The binder covers a patch of β-strands and adjoining loops on an OsmC family protein from Tetrahymena thermophila, where hydrophobic side chains lie among charged and polar ones.

Target sequence: MQENKLRQYQIQSETDNFSVKTKTESGFTVVTDMAKKVGGNGSGPSPIELLLSSLVGCENIVARNIASHLGFTINQAKFDIKAERDERGTNDLPMTEDSPITSGLQRIWGIVYVDTDGSDQQLQQMNEILKKRCPVARMIVDSGCKLEIEWKKLE

Starting binder, 83 residues: NSSSSSLENLSVEELRAKARAALEILKERREKRGEGEDDDEVEEAQEKVENMSADDLRSFLRELKFAIAFAEHEEEEEEEEDQ

Modelled complex:
Amino acid sequence: MQENKLRQYQIQSETDNFSVKTKTESGFTVVTDMAKKVGGNGSGPSPIELLLSSLVGCENIVARNIASHLGFTINQAKFDIKAERDERGTNDLPMTEDSPITSGLQRIWGIVYVDTDGSDQQLQQMNEILKKRCPVARMIVDSGCKLEIEWKKLE
Amino acid sequence: NSSSSSLENLSVEELRAKARAALEILKERREKRGEGEDDDEVEEAQEKVENMSADDLRSFLRELKFAIAFAEHEEEEEEEEDQ
Repeated sequence: MQENKLRQYQIQSETDNFSVKTKTESGFTVVTDMAKKVGGNGSGPSPIELLLSSLVGCENIVARNIASHLGFTINQAKFDIKAERDERGTNDLPMTEDSPITSGLQRIWGIVYVDTDGSDQQLQQMNEILKKRCPVARMIVDSGCKLEIEWKKLE
Repeated sequence: NSSSSSLENLSVEELRAKARAALEILKERREKRGEGEDDDEVEEAQEKVENMSADDLRSFLRELKFAIAFAEHEEEEEEEEDQ
């Protein structure tokens, strides 16, 4: 095993009501917000939408590395991803009370079609590796959220 | 593997014929779901296909395959929900 090799990440953010503008170390700006219909400025995706986008981004990067190790190439992939949470976890009871209902995402699911020379069996093997080796996917799985993304070869 | 290389062996006219057929599939699926009124994108694509190079047709066919795959998946999900 290698010595300790911790990679650290940093962001810097400022708020305007519910809107948050973030600068990343890599020099990009990201905005999250609430929708106007529920009192936000509508200036960017919701935090949950950004979380799903980060999962897809991480899985795409790690999947291409796994594919290389398994001996196939991903030419293009397209994701359709959904998630759900029980709104009672944040909306019922005063926020100062413990809730018996988790506020967290309970399930993330969907499908990915892949233009590839790999087989569906290799894609399934890769998906199992993703749950262990993709940092974002691993954190989601370890939280108890069901992660049920299906990977299929584009015919 | 042979799947991605099969389009490289087709003539531009064979590629164009495949693109026309794939667009008809998408048009029919949208009409069945009541989405055909706003299908200007498919009609515009049908015109563009007639002038695309072989490379553009290969790229476009890949996009059409994705669109068809997602459409078929949505139908499968609807069938599973009825059970």

The binder starts out resting on its fourth helix. Its F66 lies against target Q76, K78, Y113 and L154, its F70 spans target K78, F79, D80, I111 and Y113, and its A69 and H73 also meet target Y113. Binder E63 and E77 form salt bridges with target K78 and K82.

All structures and binding changes here are computed, and none has been checked by experiment. Substitutions are always in the binder, and each variant is built from and compared with the reference, the best design up to that point.

## Variant 1: S3V, I68V

With S3V and I68V, the design is expected to be a stronger binder. S3, in the first helix, only grazes target T116, whereas V3 makes a backbone hydrogen bond to target D115 and rests against L154 and E155. Binder N1 and S2 gain hydrogen bonds to target K153 and N75, respectively. Position 68 has no lasting contact either way, so a better anchored N-terminus is the likely explanation, though neither substitution is tested alone. This becomes the reference.

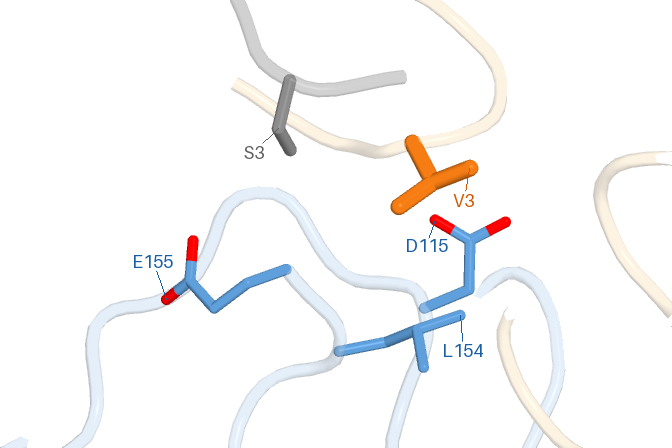
S3V near target D115, L154 and E155, with the old binder laid onto the new pose (old side chain gray, new orange, target residues blue). In every panel, a dashed line is a polar contact in that particular model; some don't hold up in repeat predictions, and the text doesn't count them.

## Variant 2: N9A, R29Y

A stronger binder is predicted from N9A and R29Y, and both are carried forward. These positions, in the first and second helices, make no steady contact with the target before or after, so contacts do not explain the gain.

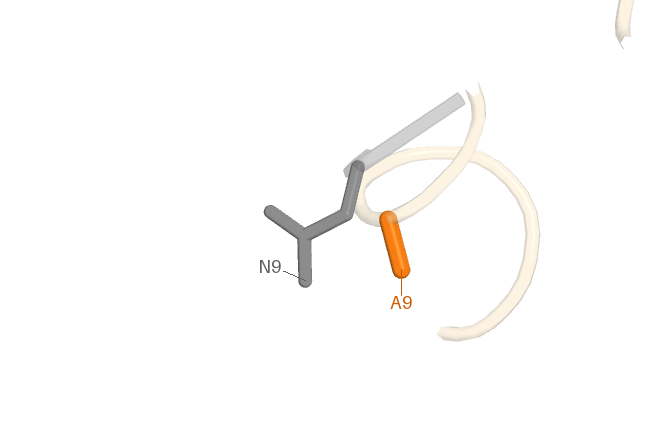
N9A, with no target residue close enough to draw.

## Variant 3: S4T, A21R, D82N

S4T, A21R and D82N leave predicted binding about the same. T4 keeps the serine's hydrogen bonds to target D115, and its extra methyl group plausibly accounts for a new contact with target N75. Positions 21 and 82 stay clear of the target. The reference stands.

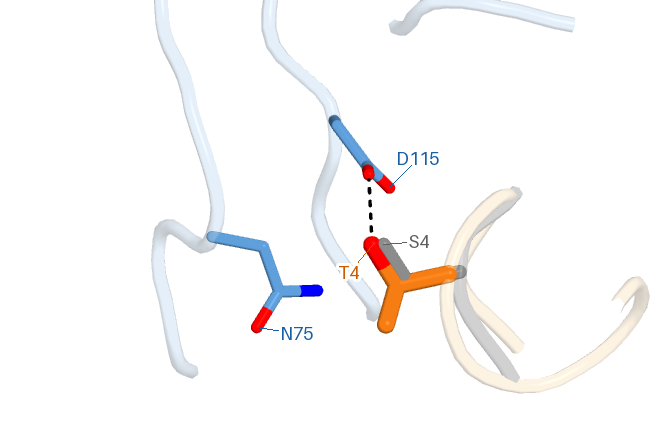
S4T beside target N75 and D115.

## Variant 4: S2R, A69L, F70Y

The design carrying S2R, A69L and F70Y is expected to be a much weaker binder and is dropped. It cannot be placed reliably on the target, so its new contacts are unknown. In the reference, S2 hydrogen-bonds to target N75, A69 sits against Y113, and F70 covers K78, D80, I111 and Y113. Each replacement is bulkier, so crowding at any of these sites is possible.

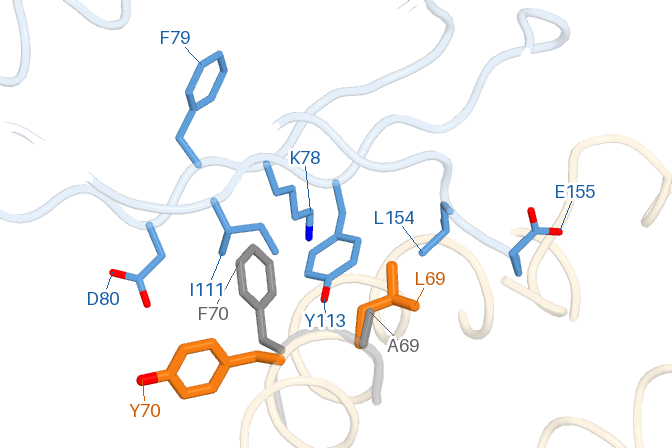
F70Y and A69L laid onto the earlier design's pose, near target K78, D80, I111 and Y113.

## Variant 5: F66H, A69K, F70Y

Combining F66H, A69K and F70Y gives what should be a far weaker binder, again with no dependable model of the complex. All three original residues touch target Y113, and the replacements bring polarity or charge to that largely hydrophobic contact. F70Y is shared with variant 4, but both also replace A69, so the tyrosine cannot be singled out. None is kept.

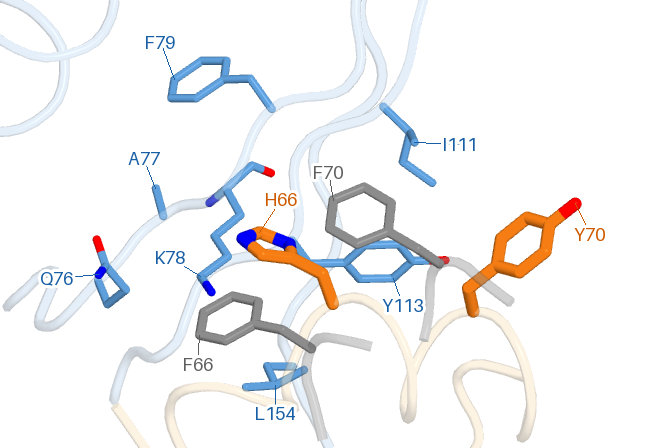
F70Y and F66H laid onto the earlier design's pose, near target Q76, K78, I111 and Y113.

## Variant 6: S4T, S6R, E81A

S4T, S6R and E81A together are expected to make a stronger binder, the new reference. T4 again adds contact with target N75 while holding D115. R6, unlike the serine, just reaches target E155, and position 81 has no steady contact. Since S4T brought no gain in variant 3, the other two may matter more, perhaps by making the binder less negative near an acidic target residue.

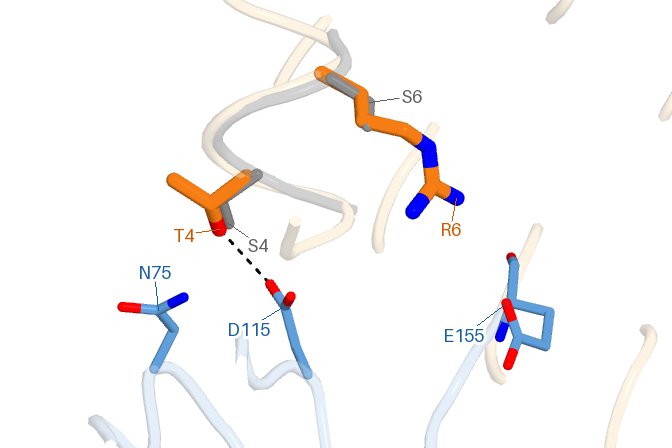
S4T and S6R with target N75, D115 and E155.

## Variant 7: R62Y, F66M, F70K

Predicted binding is far weaker with R62Y, F66M and F70K, which are discarded. R62 had leaned on target D115, and both phenylalanines on Y113 and K78. No trustworthy pose emerges, but losing both rings and putting a lysine near target K78 would plausibly undo the central packing.

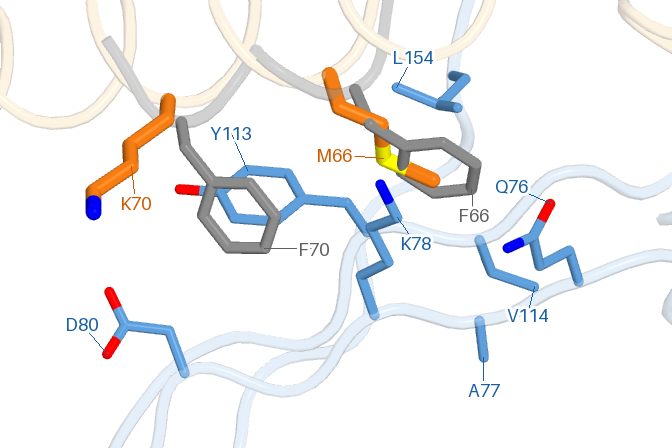
F66M and F70K with target Q76, K78, D80, Y113 and L154.

## Variant 8: L10M, Q46M

L10M and Q46M yield neither a stronger nor a weaker binder in the prediction, and are not kept. Position 10, in a loop, and position 46, in the third helix, remain off the interface.

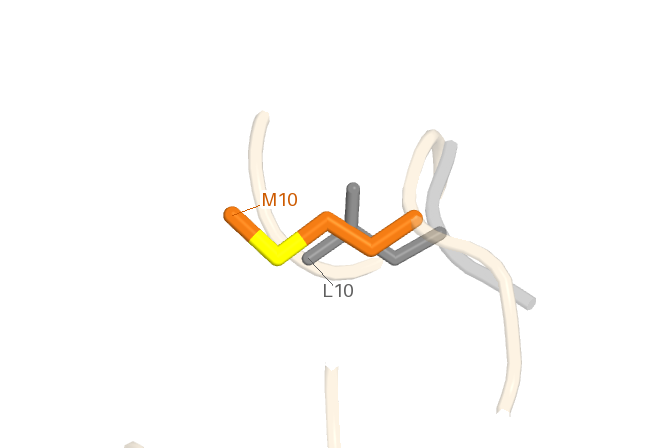
L10M, with no target residue near enough to show.

## Variant 9: V3R, F66W

The pairing of V3R and F66W is expected to be a much weaker binder. R3 forms a salt bridge with target D115 but loses the valine's backbone hydrogen bond and its contact with L154. W66 keeps the phenylalanine's partners and extends to target A77 and D115. The pose shifts, binder S2 lets go of target N75 and T116, and binder T4 loses its backbone bond to D115. Either larger side chain could be displacing the N-terminus, and the reference is retained.

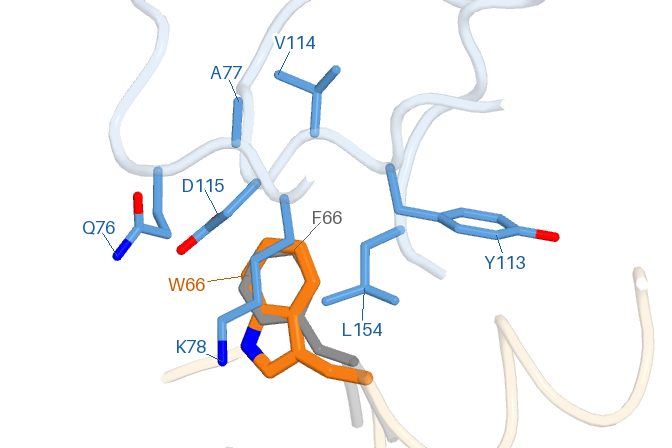
F66W among target Q76, A77, K78, Y113, D115 and L154.

## Variant 10: S2T, F70L, E77R

With S2T, F70L and E77R, a much weaker binder is predicted, so the reference stays. T2 preserves the hydrogen bond to target N75, and position 77 swaps a faint contact with target K82 for one with W109. L70, however, touches only target Y113, giving up K78, D80 and I111, and binder R62 leaves D115. The likeliest cause is that leucine cannot span the surface the flat ring covered, although it is not tested alone.

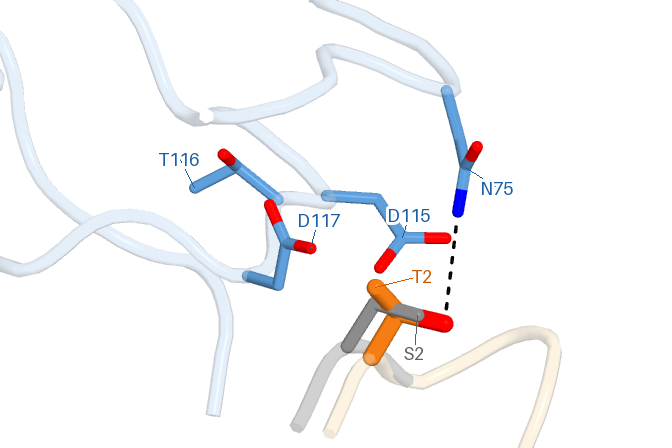
S2T beside target N75, D115, T116 and D117.

## Variant 11: V3L, F66Y

V3L with F66Y is expected to bind about as well as the reference and is not adopted. L3 reproduces the valine's contacts with target D115 and L154. Y66 keeps the ring's packing and adds hydrogen bonding to target Q76. Binder R62 moves from target D115 to Q76, while binder R6 pairs with target E155 but also nears the like-charged K153. These gains and losses may cancel.

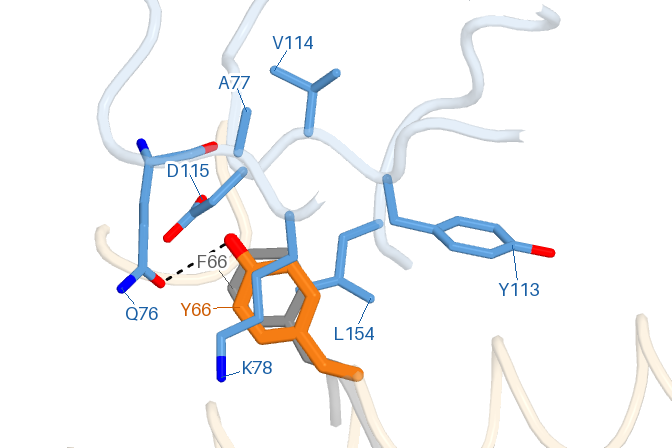
F66Y with target Q76, K78, Y113 and L154.

## Variant 12: S2N, F66Y

S2N and F66Y produce a design expected to be a weaker binder, which is set aside. N2 keeps the serine's contacts, and Y66 again hydrogen-bonds to target Q76. Binder K65 gains a bond to the backbone of target E155, while binder R62 loses D115. The contrast with variant 11 suggests that S2N costs something or that V3L offsets a cost of F66Y. The contacts do not settle which.

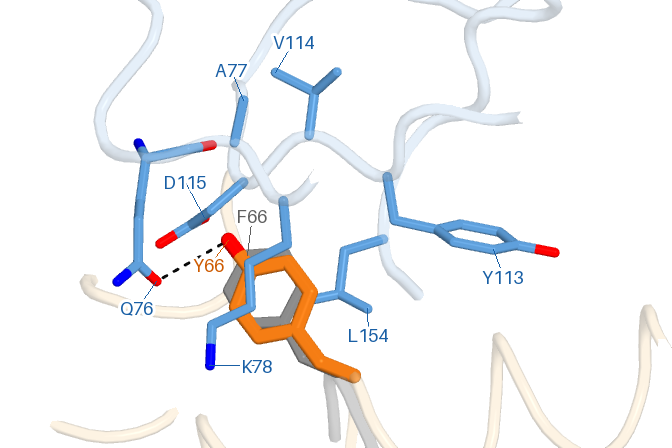
F66Y amid target Q76, K78, Y113 and D115.

## Variant 13: E14Q, E80A

No real change in binding is predicted for E14Q and E80A, and neither is kept. Both remove negative charges away from the interface, so lowering the binder's charge does not seem to be enough in itself.

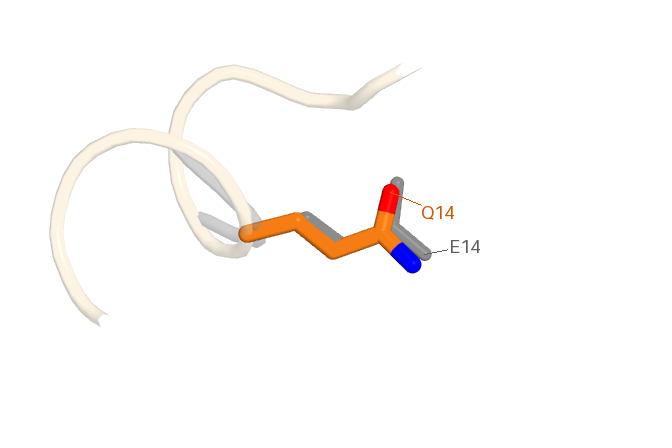
E14Q, with no target residue within drawing distance.

## Variant 14: N1S, G36R

The N1S and G36R design should be a binder of similar strength, leaving the reference in place. S1 makes a backbone hydrogen bond to target K153, where N1 only brushed T116, D117 and K153. Loop position 36 stays out of contact.

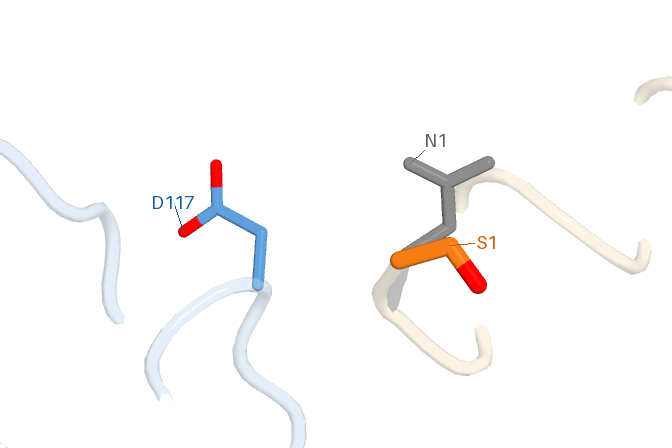
N1S near target D117.

## Variant 15: E14Q, N51R

E14Q and N51R leave expected binding essentially unchanged and are not carried forward. They lie in the second and third helices, and neither engages the target.

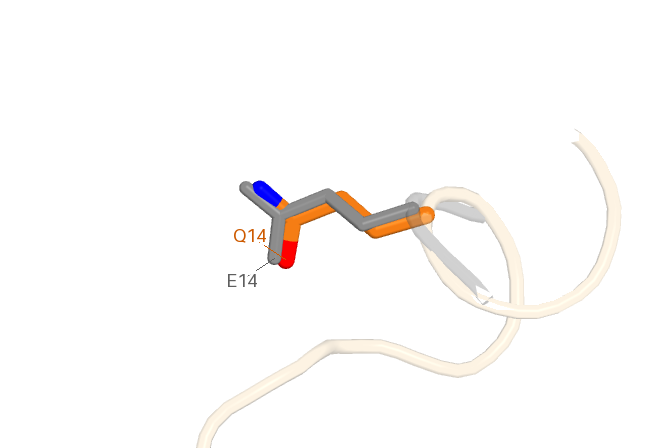
E14Q, with no target residue nearby to draw.

## Variant 16: E14Q, K27R, D40G

For E14Q, K27R and D40G, the prediction is an equally strong binder, or nearly so. None of these positions touches the target steadily before or after, and the reference holds.

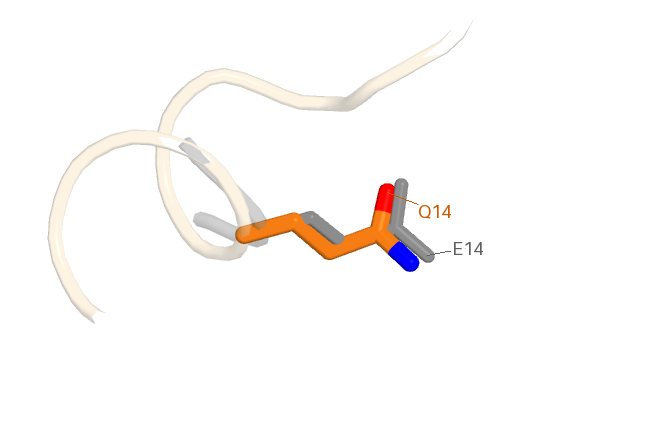
E14Q, too far from the target for any of its residues to appear.

## Variant 17: N1S, E44Q

N1S with E44Q is expected to be a comparable binder and is not kept. S1 again forms its backbone bond to target K153, apparently to little effect, and position 44 remains off the interface.

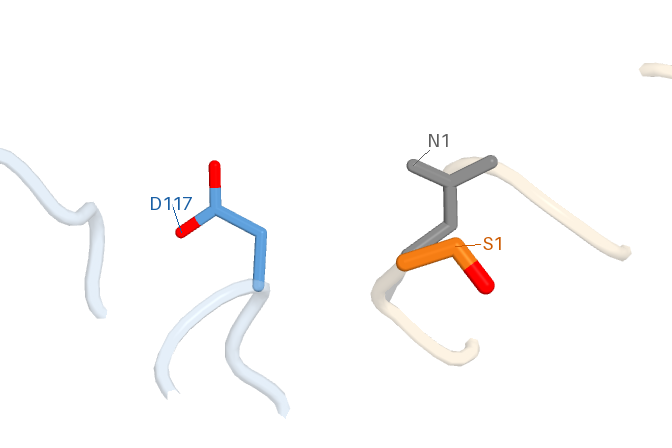
N1S alongside target D117.

## What this target favors

The best design is variant 6, which carries S3V, S4T, S6R, N9A, R29Y, I68V and E81A. It has a confidently modelled interface and is expected to be a much stronger binder than the start.

Final sequence: NSVTSRLEALSVEELRAKARAALEILKEYREKRGEGEDDDEVEEAQEKVENMSADDLRSFLRELKFAVAFAEHEEEEEEEADQ

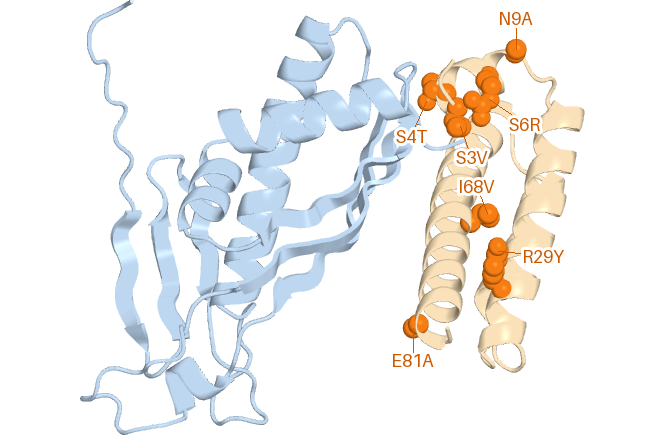
The final complex, with the target pale blue, the binder pale orange and the side chains that differ from the start as orange spheres.

The predictions favor a hydrophobic helix face over target Y113, I111, L154 and the stem of K78. That means phenylalanine at binder positions 66 and 70, a small alanine at 69 and H73 alongside, with binder R62, E63 and K65 meeting target D115, K78 and L154 around the edge. Tyrosine at 66 can be accommodated but shows no advantage.

They also favor an N-terminus held against target N75 and D115, with serine at binder position 2, an aliphatic valine or leucine at 3 reaching L154, and threonine or serine at 4.

What to avoid is less certain, because substitutions come in groups. Every variant that replaces F70, enlarges A69, or puts arginine at 2 or 3 is predicted to bind far more weakly, as are those with histidine, methionine or tryptophan at 66. An added hydrogen bond or salt bridge seems worth little if it disturbs the existing fit, and changes away from the interface are mostly neutral, with variant 2 the unexplained exception.